Client: The target is the Rap1a/Tai family immunity protein from Arsenophonus nasoniae.

Target sequence: MKKIINIFMLFLLTYCCYANADVKTGNDLYKWFKAYERIENGSSSMNDGYDAGSYLGFMIGIDVANNLFYCSPVDAQMGQFADIVGKYLKDNPQEREKPAITLAIMALNKVWPCNT

Starting binder: DEDLREELEEFMEEVPEEEEEEEDDDDAEGDFDFYFAFGYFVGIVRGLVELVEFATDPEIREKIEEKAEEVARDLRRDFRDFLRERRRRRRRR

A model of the two together, with the target as the first chain:
Amino acid sequence: MKKIINIFMLFLLTYCCYANADVKTGNDLYKWFKAYERIENGSSSMNDGYDAGSYLGFMIGIDVANNLFYCSPVDAQMGQFADIVGKYLKDNPQEREKPAITLAIMALNKVWPCNT
Amino acid sequence: DEDLREELEEFMEEVPEEEEEEEDDDDAEGDFDFYFAFGYFVGIVRGLVELVEFATDPEIREKIEEKAEEVARDLRRDFRDFLRERRRRRRRR
Repeated sequence: MKKIINIFMLFLLTYCCYANADVKTGNDLYKWFKAYERIENGSSSMNDGYDAGSYLGFMIGIDVANNLFYCSPVDAQMGQFADIVGKYLKDNPQEREKPAITLAIMALNKVWPCNT
Repeated sequence: DEDLREELEEFMEEVPEEEEEEEDDDDAEGDFDFYFAFGYFVGIVRGLVELVEFATDPEIREKIEEKAEEVARDLRRDFRDFLRERRRRRRRR
């Protein structure tokens, strides 16, 4: 099995999703966040696994933008990312129709702006 | 994405059916772990895709792609460790 294909397919997937995938919004991200909360409360269902996983995975993915679009402390943990974005979504329902990536980056940048 | 599917299938094979062990729950916990892991992997890929779309500056996009390659390598290891930890918790019973 050629692992070089993993990187190439990831790049192609990026291109394909950009061209054809539905754009996720803050409503989708909030739905995922709610599933994440239900797991922590012990009231999850089967479908919550996918949504909660999607939420945490999304936070891991956007961590790549650390020091590019926001600047977290060295000790910041992914749970903090998840909570910061979730709180922003919870507090700003009127913005949830915006793209998920935009809201996530804005939420993190507001808490952890870069000094340059 | 066939690499994404292949990686998830490999992770599924490492979560054997016998781990259900019939803890008295005919629960969907095995299915839940699968959906969580699948969502986690898909979520990371989606986050990277959305970042590339968000980053229109070629110089920034190149940096994102570089970091994404590192993440992909670590992701596979972290994902397997996550599944092992969940199996260990279940097997403790």

Consultant: Every structure and every effect on binding here is a computational prediction, not a measurement.

Client: What do E19F and G47A do to the starting binder?

Consultant: Predicted affinity rises, and this variant becomes the baseline. In the binder's second helix, G47 only grazes the target, whereas A47 rests against target F58 and G61, and the pose shifts. The added methyl plausibly fills a small gap and steadies the helix. Position 19, in the first helix, stays off the interface, though neither substitution is tested alone.

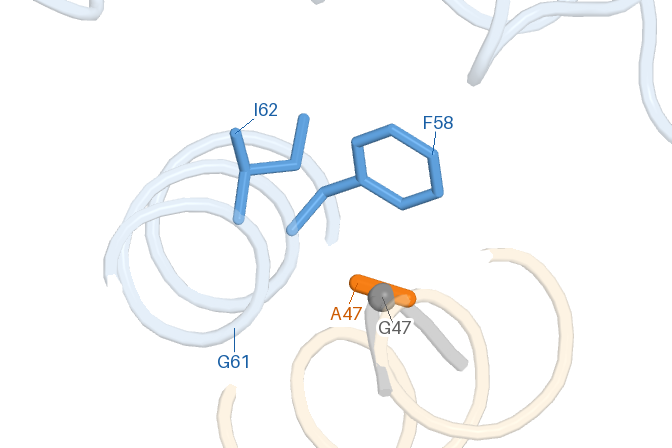
G47A beside target F58, G61 and I62, with the old side chain gray, the new one orange and target residues blue. Each close-up shows one of several predicted models, with close polar atoms joined by dashes; the text follows the consensus of the predictions, so the two can differ.

Client: How about Y40E and R46L, both in the second helix?

Consultant: The variant ranks about the same, so the baseline stays. E40 keeps the backbone hydrogen bond to target G53 but loses the ring's contacts with L56, G57 and I60. L46 removes a positive charge near target K24 while giving up F58. Relieved repulsion may offset the lost packing.

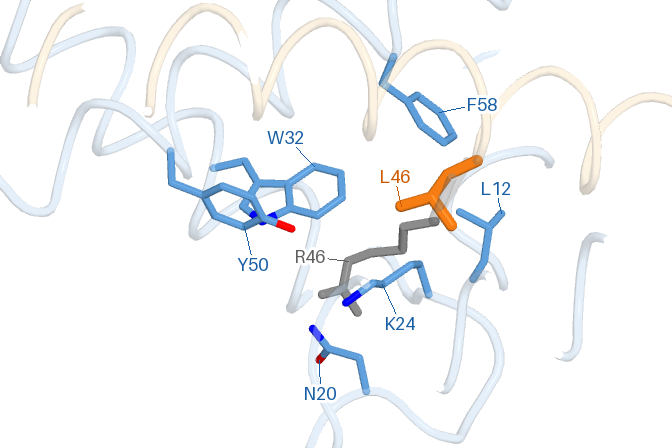
R46L with target residues including K24, W32 and F58.

Client: And E9R with F54M?

Consultant: Predicted affinity is essentially unchanged, and neither is kept. Binder F54, late in the second helix, lies against target F69, I101, T102 and I105. Methionine still reaches F69 and I101, so a flexible hydrophobic chain seems an adequate substitute. Position 9 is away from the interface.

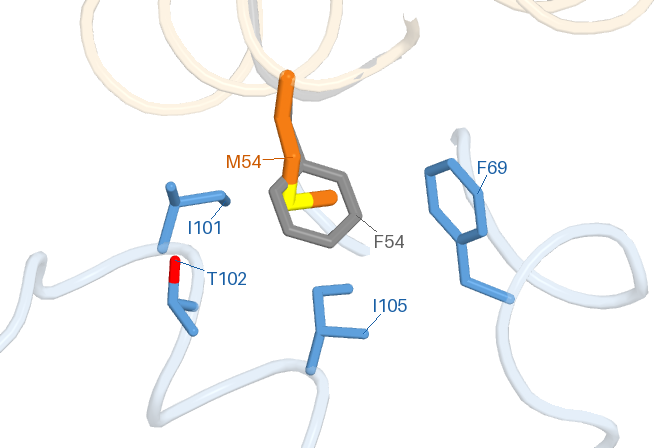
F54M with target F69, I101, T102 and I105.

Client: What happens with G39R and V71L?

Consultant: Predicted affinity falls sharply, so both are dropped. R39 gains a salt bridge to target D51 and a hydrogen bond to S54, and L71, in the third helix, meets target I60. But the pose shifts: binder F36 loses target I39 and A52, and binder F38 loses Y50. Glycine may let the second helix sit close, an advantage that new polar bonds cannot repay, although V71L could share the blame.

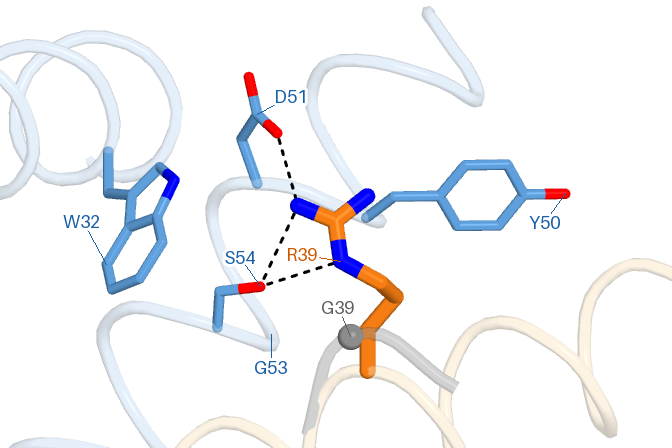
G39R with target residues including Y50, D51 and S54.

Client: What about F11M, D31E and K67E?

Consultant: The calculation has no clear preference, and the baseline holds. E31, in a binder loop, reaches target M46 better than aspartate does, while position 11 stays out of contact. In the third helix, E67 touches target V64 just as lysine does, suggesting that charge matters little there.

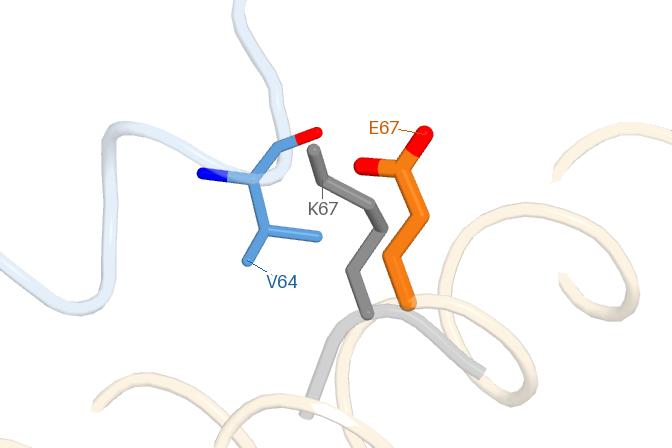
K67E beside target V64.

Client: How do F54Y and E69W fare?

Consultant: They come out level in the prediction and are set aside. Tyrosine keeps phenylalanine's partners, target F69, I101, T102 and I105, so its hydroxyl appears tolerated. Binder W69, in the third helix, finds no lasting partner.

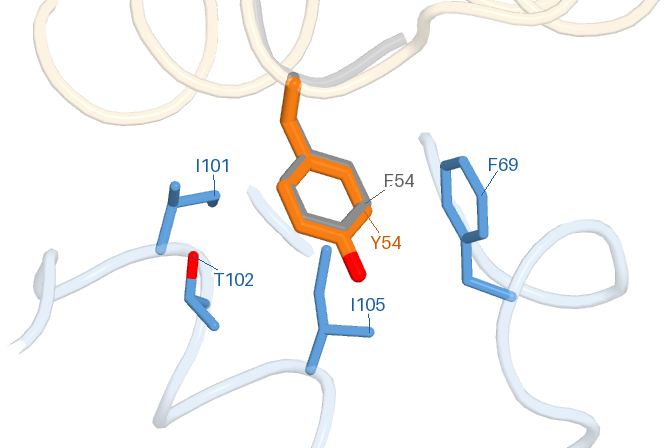
F54Y with target F69, I101, T102 and I105.

Client: And F54V with I64G?

Consultant: The pair is strongly disfavored by the calculation and discarded. V54 only brushes target I101 and T102, and G64 loses the contacts that isoleucine makes from the third helix with target V64, L68 and F69. Both strip hydrophobic bulk from around target F69, and glycine may also loosen the helix. Their shares cannot be separated.

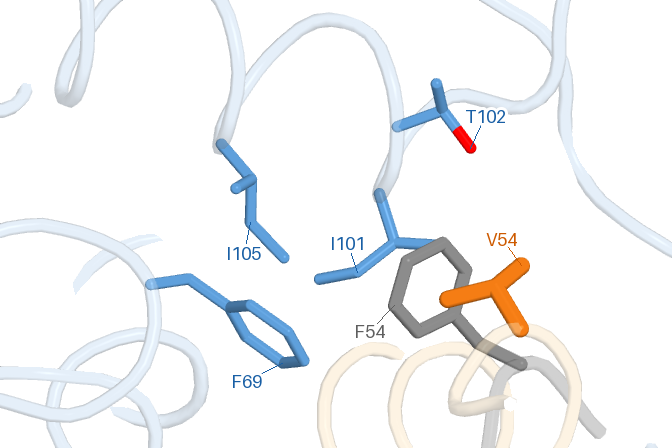
F54V with target F69, I101, T102 and I105.

Client: What comes of F36V, E53D and E69Q?

Consultant: Predicted affinity hardly moves, so the baseline stands. Binder F36, early in the second helix, covers target I39, G49, A52 and G53, whereas valine keeps only G49. Positions 53 and 69 do not engage the target. The large ring at 36 seems dispensable here.

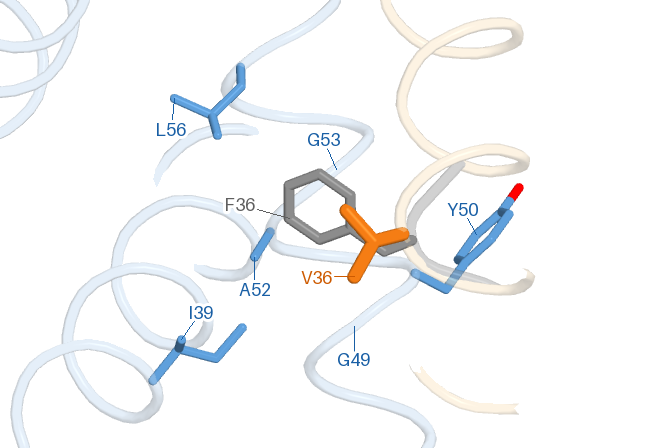
F36V with target residues including I39, G49, A52 and G53.

Client: Does E9I with D31E and E69L change anything?

Consultant: The ranking stays about even, and none is adopted. Binder E31 again meets target M46 without evident benefit. The new hydrophobic residues at 9 and 69 have no persistent contact with the target.

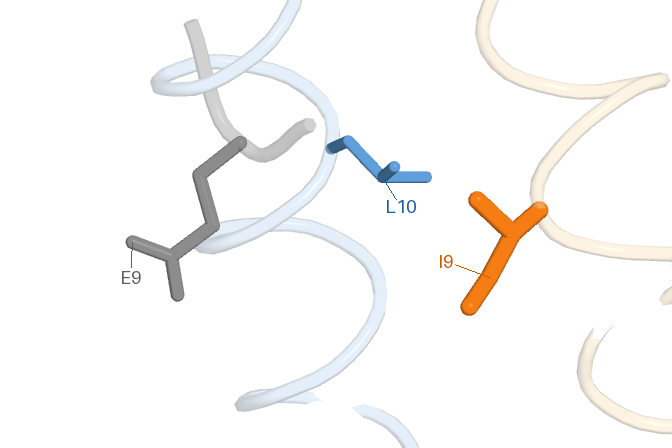
E9I near target L10, with the old binder superimposed on the new pose.

Client: What about G43R and A47Q in the second helix?

Consultant: They finish even with the baseline in the prediction, so it remains. R43 spreads across target K24, W32, S54, G57 and F58, and Q47 retains F58 and G61. However, the arginine puts its charge near K24, and binder Y40 loses its backbone hydrogen bond as the pose moves. The gains and costs may cancel.

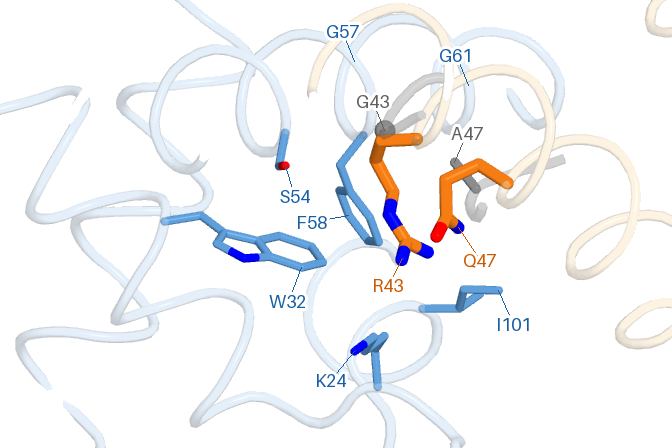
G43R and A47Q with target residues including K24, W32, F58 and G61.

Client: And F32V together with F54M?

Consultant: Predicted affinity holds roughly steady, and neither carries forward. Near the start of the second helix, V32 trades target I39, M46 and G49 for S44. M54 maintains contact with target F69, I101 and I105. Neither position appears to require an aromatic ring.

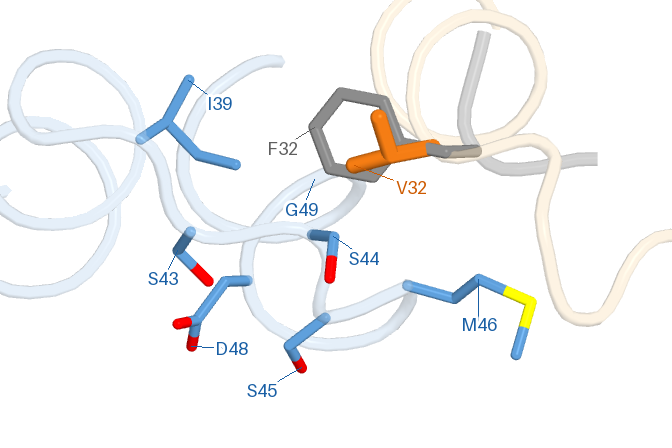
F32V with target residues including I39, S44, M46 and G49.

Client: How does the binder respond to V42R, G43W and V49I?

Consultant: Predicted affinity increases, and all three join the baseline. V42 and G43 only skim the target. Now R42 and W43 both hydrogen-bond to target Y50, and the tryptophan lies against K24, W32 and S54. It fills much the same space as the earlier arginine without adding positive charge beside K24, which may explain the gain. Binder I49 makes no contact, and no substitution is isolated.

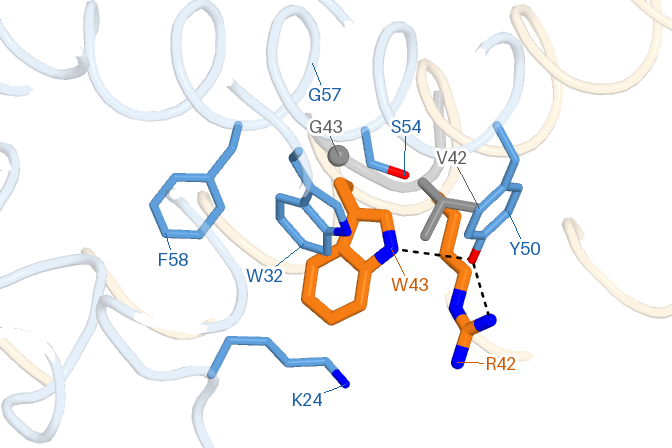
G43W and V42R with target residues including K24, W32, Y50 and S54.

Client: What do A47V, L51W and A55S give?

Consultant: That variant comes out behind in the prediction and is not retained. V47 keeps target F58 and G61. W51, in the second helix, extends leucine's reach to target I62, F69 and I105 and hydrogen-bonds to the G61 backbone. Yet binder L48 loses target V64, binder F54 loses I101 and T102, and the loop residue S55 loses alanine's contact with F69. The tryptophan may be crowding out its neighbors.

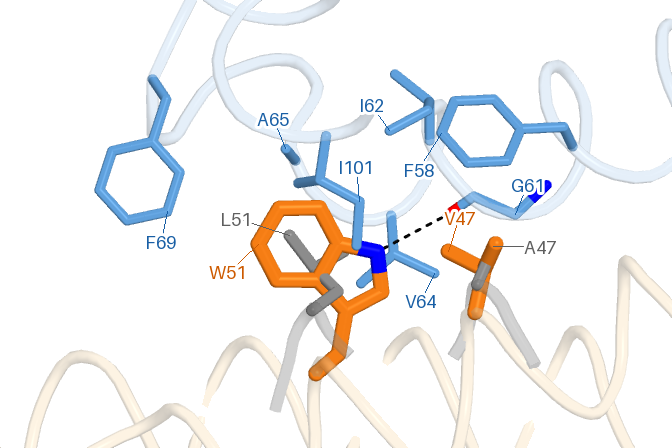
L51W and A47V with target residues including F58, G61, V64 and F69.

Client: And E50R, L51E and F54R?

Consultant: Predicted affinity decreases steeply, and the baseline is kept. The variant has no reliable modelled placement, so its contacts cannot be read. In the baseline, E50 is peripheral, while L51 and F54 cover a hydrophobic target patch including V64, A65, F69 and I101. Burying charges there would probably be costly.

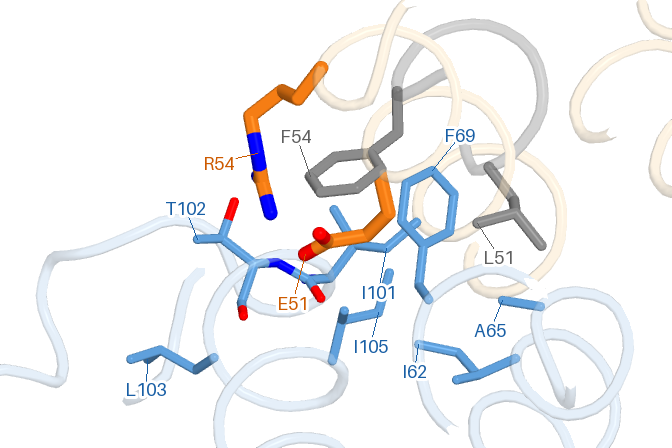
L51E and F54R with target residues including A65, F69 and I101, with the variant superimposed on the earlier design's pose.

Client: What about I64W and K67V in the third helix?

Consultant: They rank far worse and are left out. W64 touches target L68 but loses isoleucine's contacts with V64 and F69, and binder A55 also leaves F69. V67 still meets target V64. Since glycine at 64 also accompanies a large predicted drop, that site probably needs a medium-sized hydrophobic residue, though K67V may contribute.

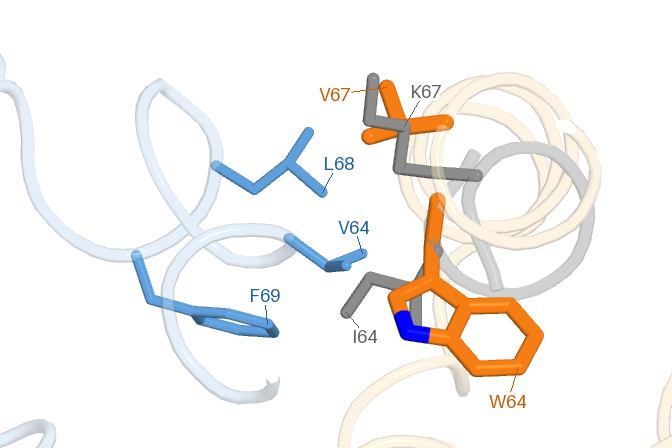
I64W and K67V with target V64, L68 and F69.

Client: How do G30L and F32V turn out?

Consultant: The calculation favors them, and both enter the baseline. L30, in the binder's loop, lightly touches target M46, and binder Y35 gains contact with M46 too. V32 exchanges target I39 and G49 for S44, while binder W43 loses its hydrogen bond to Y50. These contacts do not clearly explain the gain. F32V appeared earlier without one, but with a different partner and baseline, so G30L cannot take sole credit.

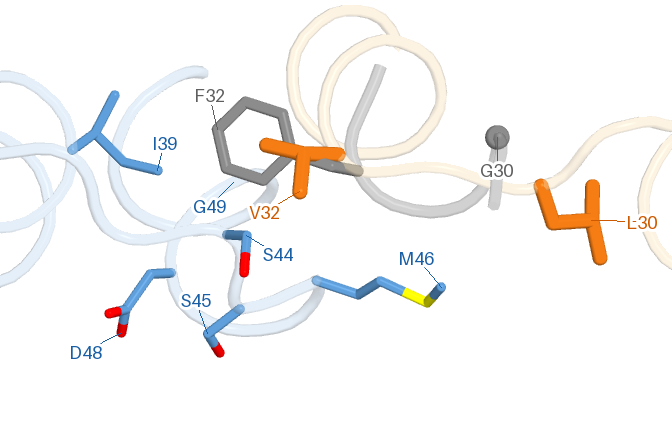
F32V and G30L with target residues including I39, S44, M46 and G49.

Client: Which design is best overall?

Consultant: That last variant, carrying E19F, G30L, F32V, V42R, G43W, G47A and V49I. It ranks far better than the start, with a confidently predicted interface.

Final binder: DEDLREELEEFMEEVPEEFEEEEDDDDAELDVDFYFAFGYFRWIVRALIELVEFATDPEIREKIEEKAEEVARDLRRDFRDFLRERRRRRRRR

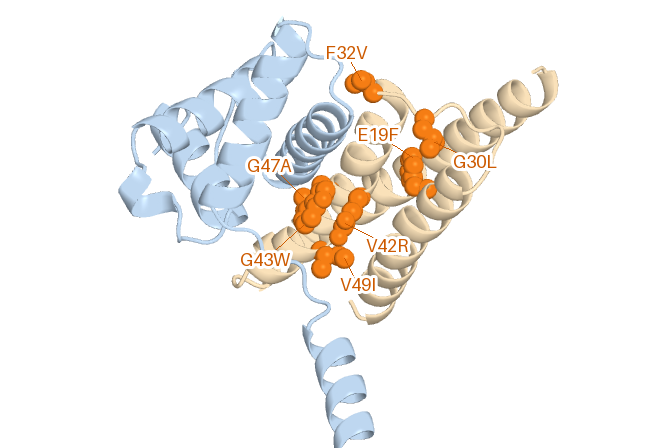
The final complex, with the target pale blue, the binder pale orange and side chains that differ from the start as orange spheres.

Client: So what does this target want from a binder?

Consultant: The predictions favor a helix lying closely along target Y50 to A65, with hydrophobic cover over V64, L68, F69 and I101. That cover comes largely from binder positions 51, 54 and 64: leucine at 51, phenylalanine, tyrosine or methionine at 54, and isoleucine at 64.

Along the helix, they favor glycine at binder position 39, alanine at 47 against target F58 and G61, and tryptophan at 43 beside target K24 and W32. Binder R42 adds a hydrogen bond to target Y50 and, in the final model, a salt bridge to D22. Binder positions 32 and 36 tolerate valine.

Since the substitutions come in groups, the cautions are inferences: avoid charges at binder positions 51 and 54, a short side chain at 54, bulk at 39 or 51, and either extreme of size at 64.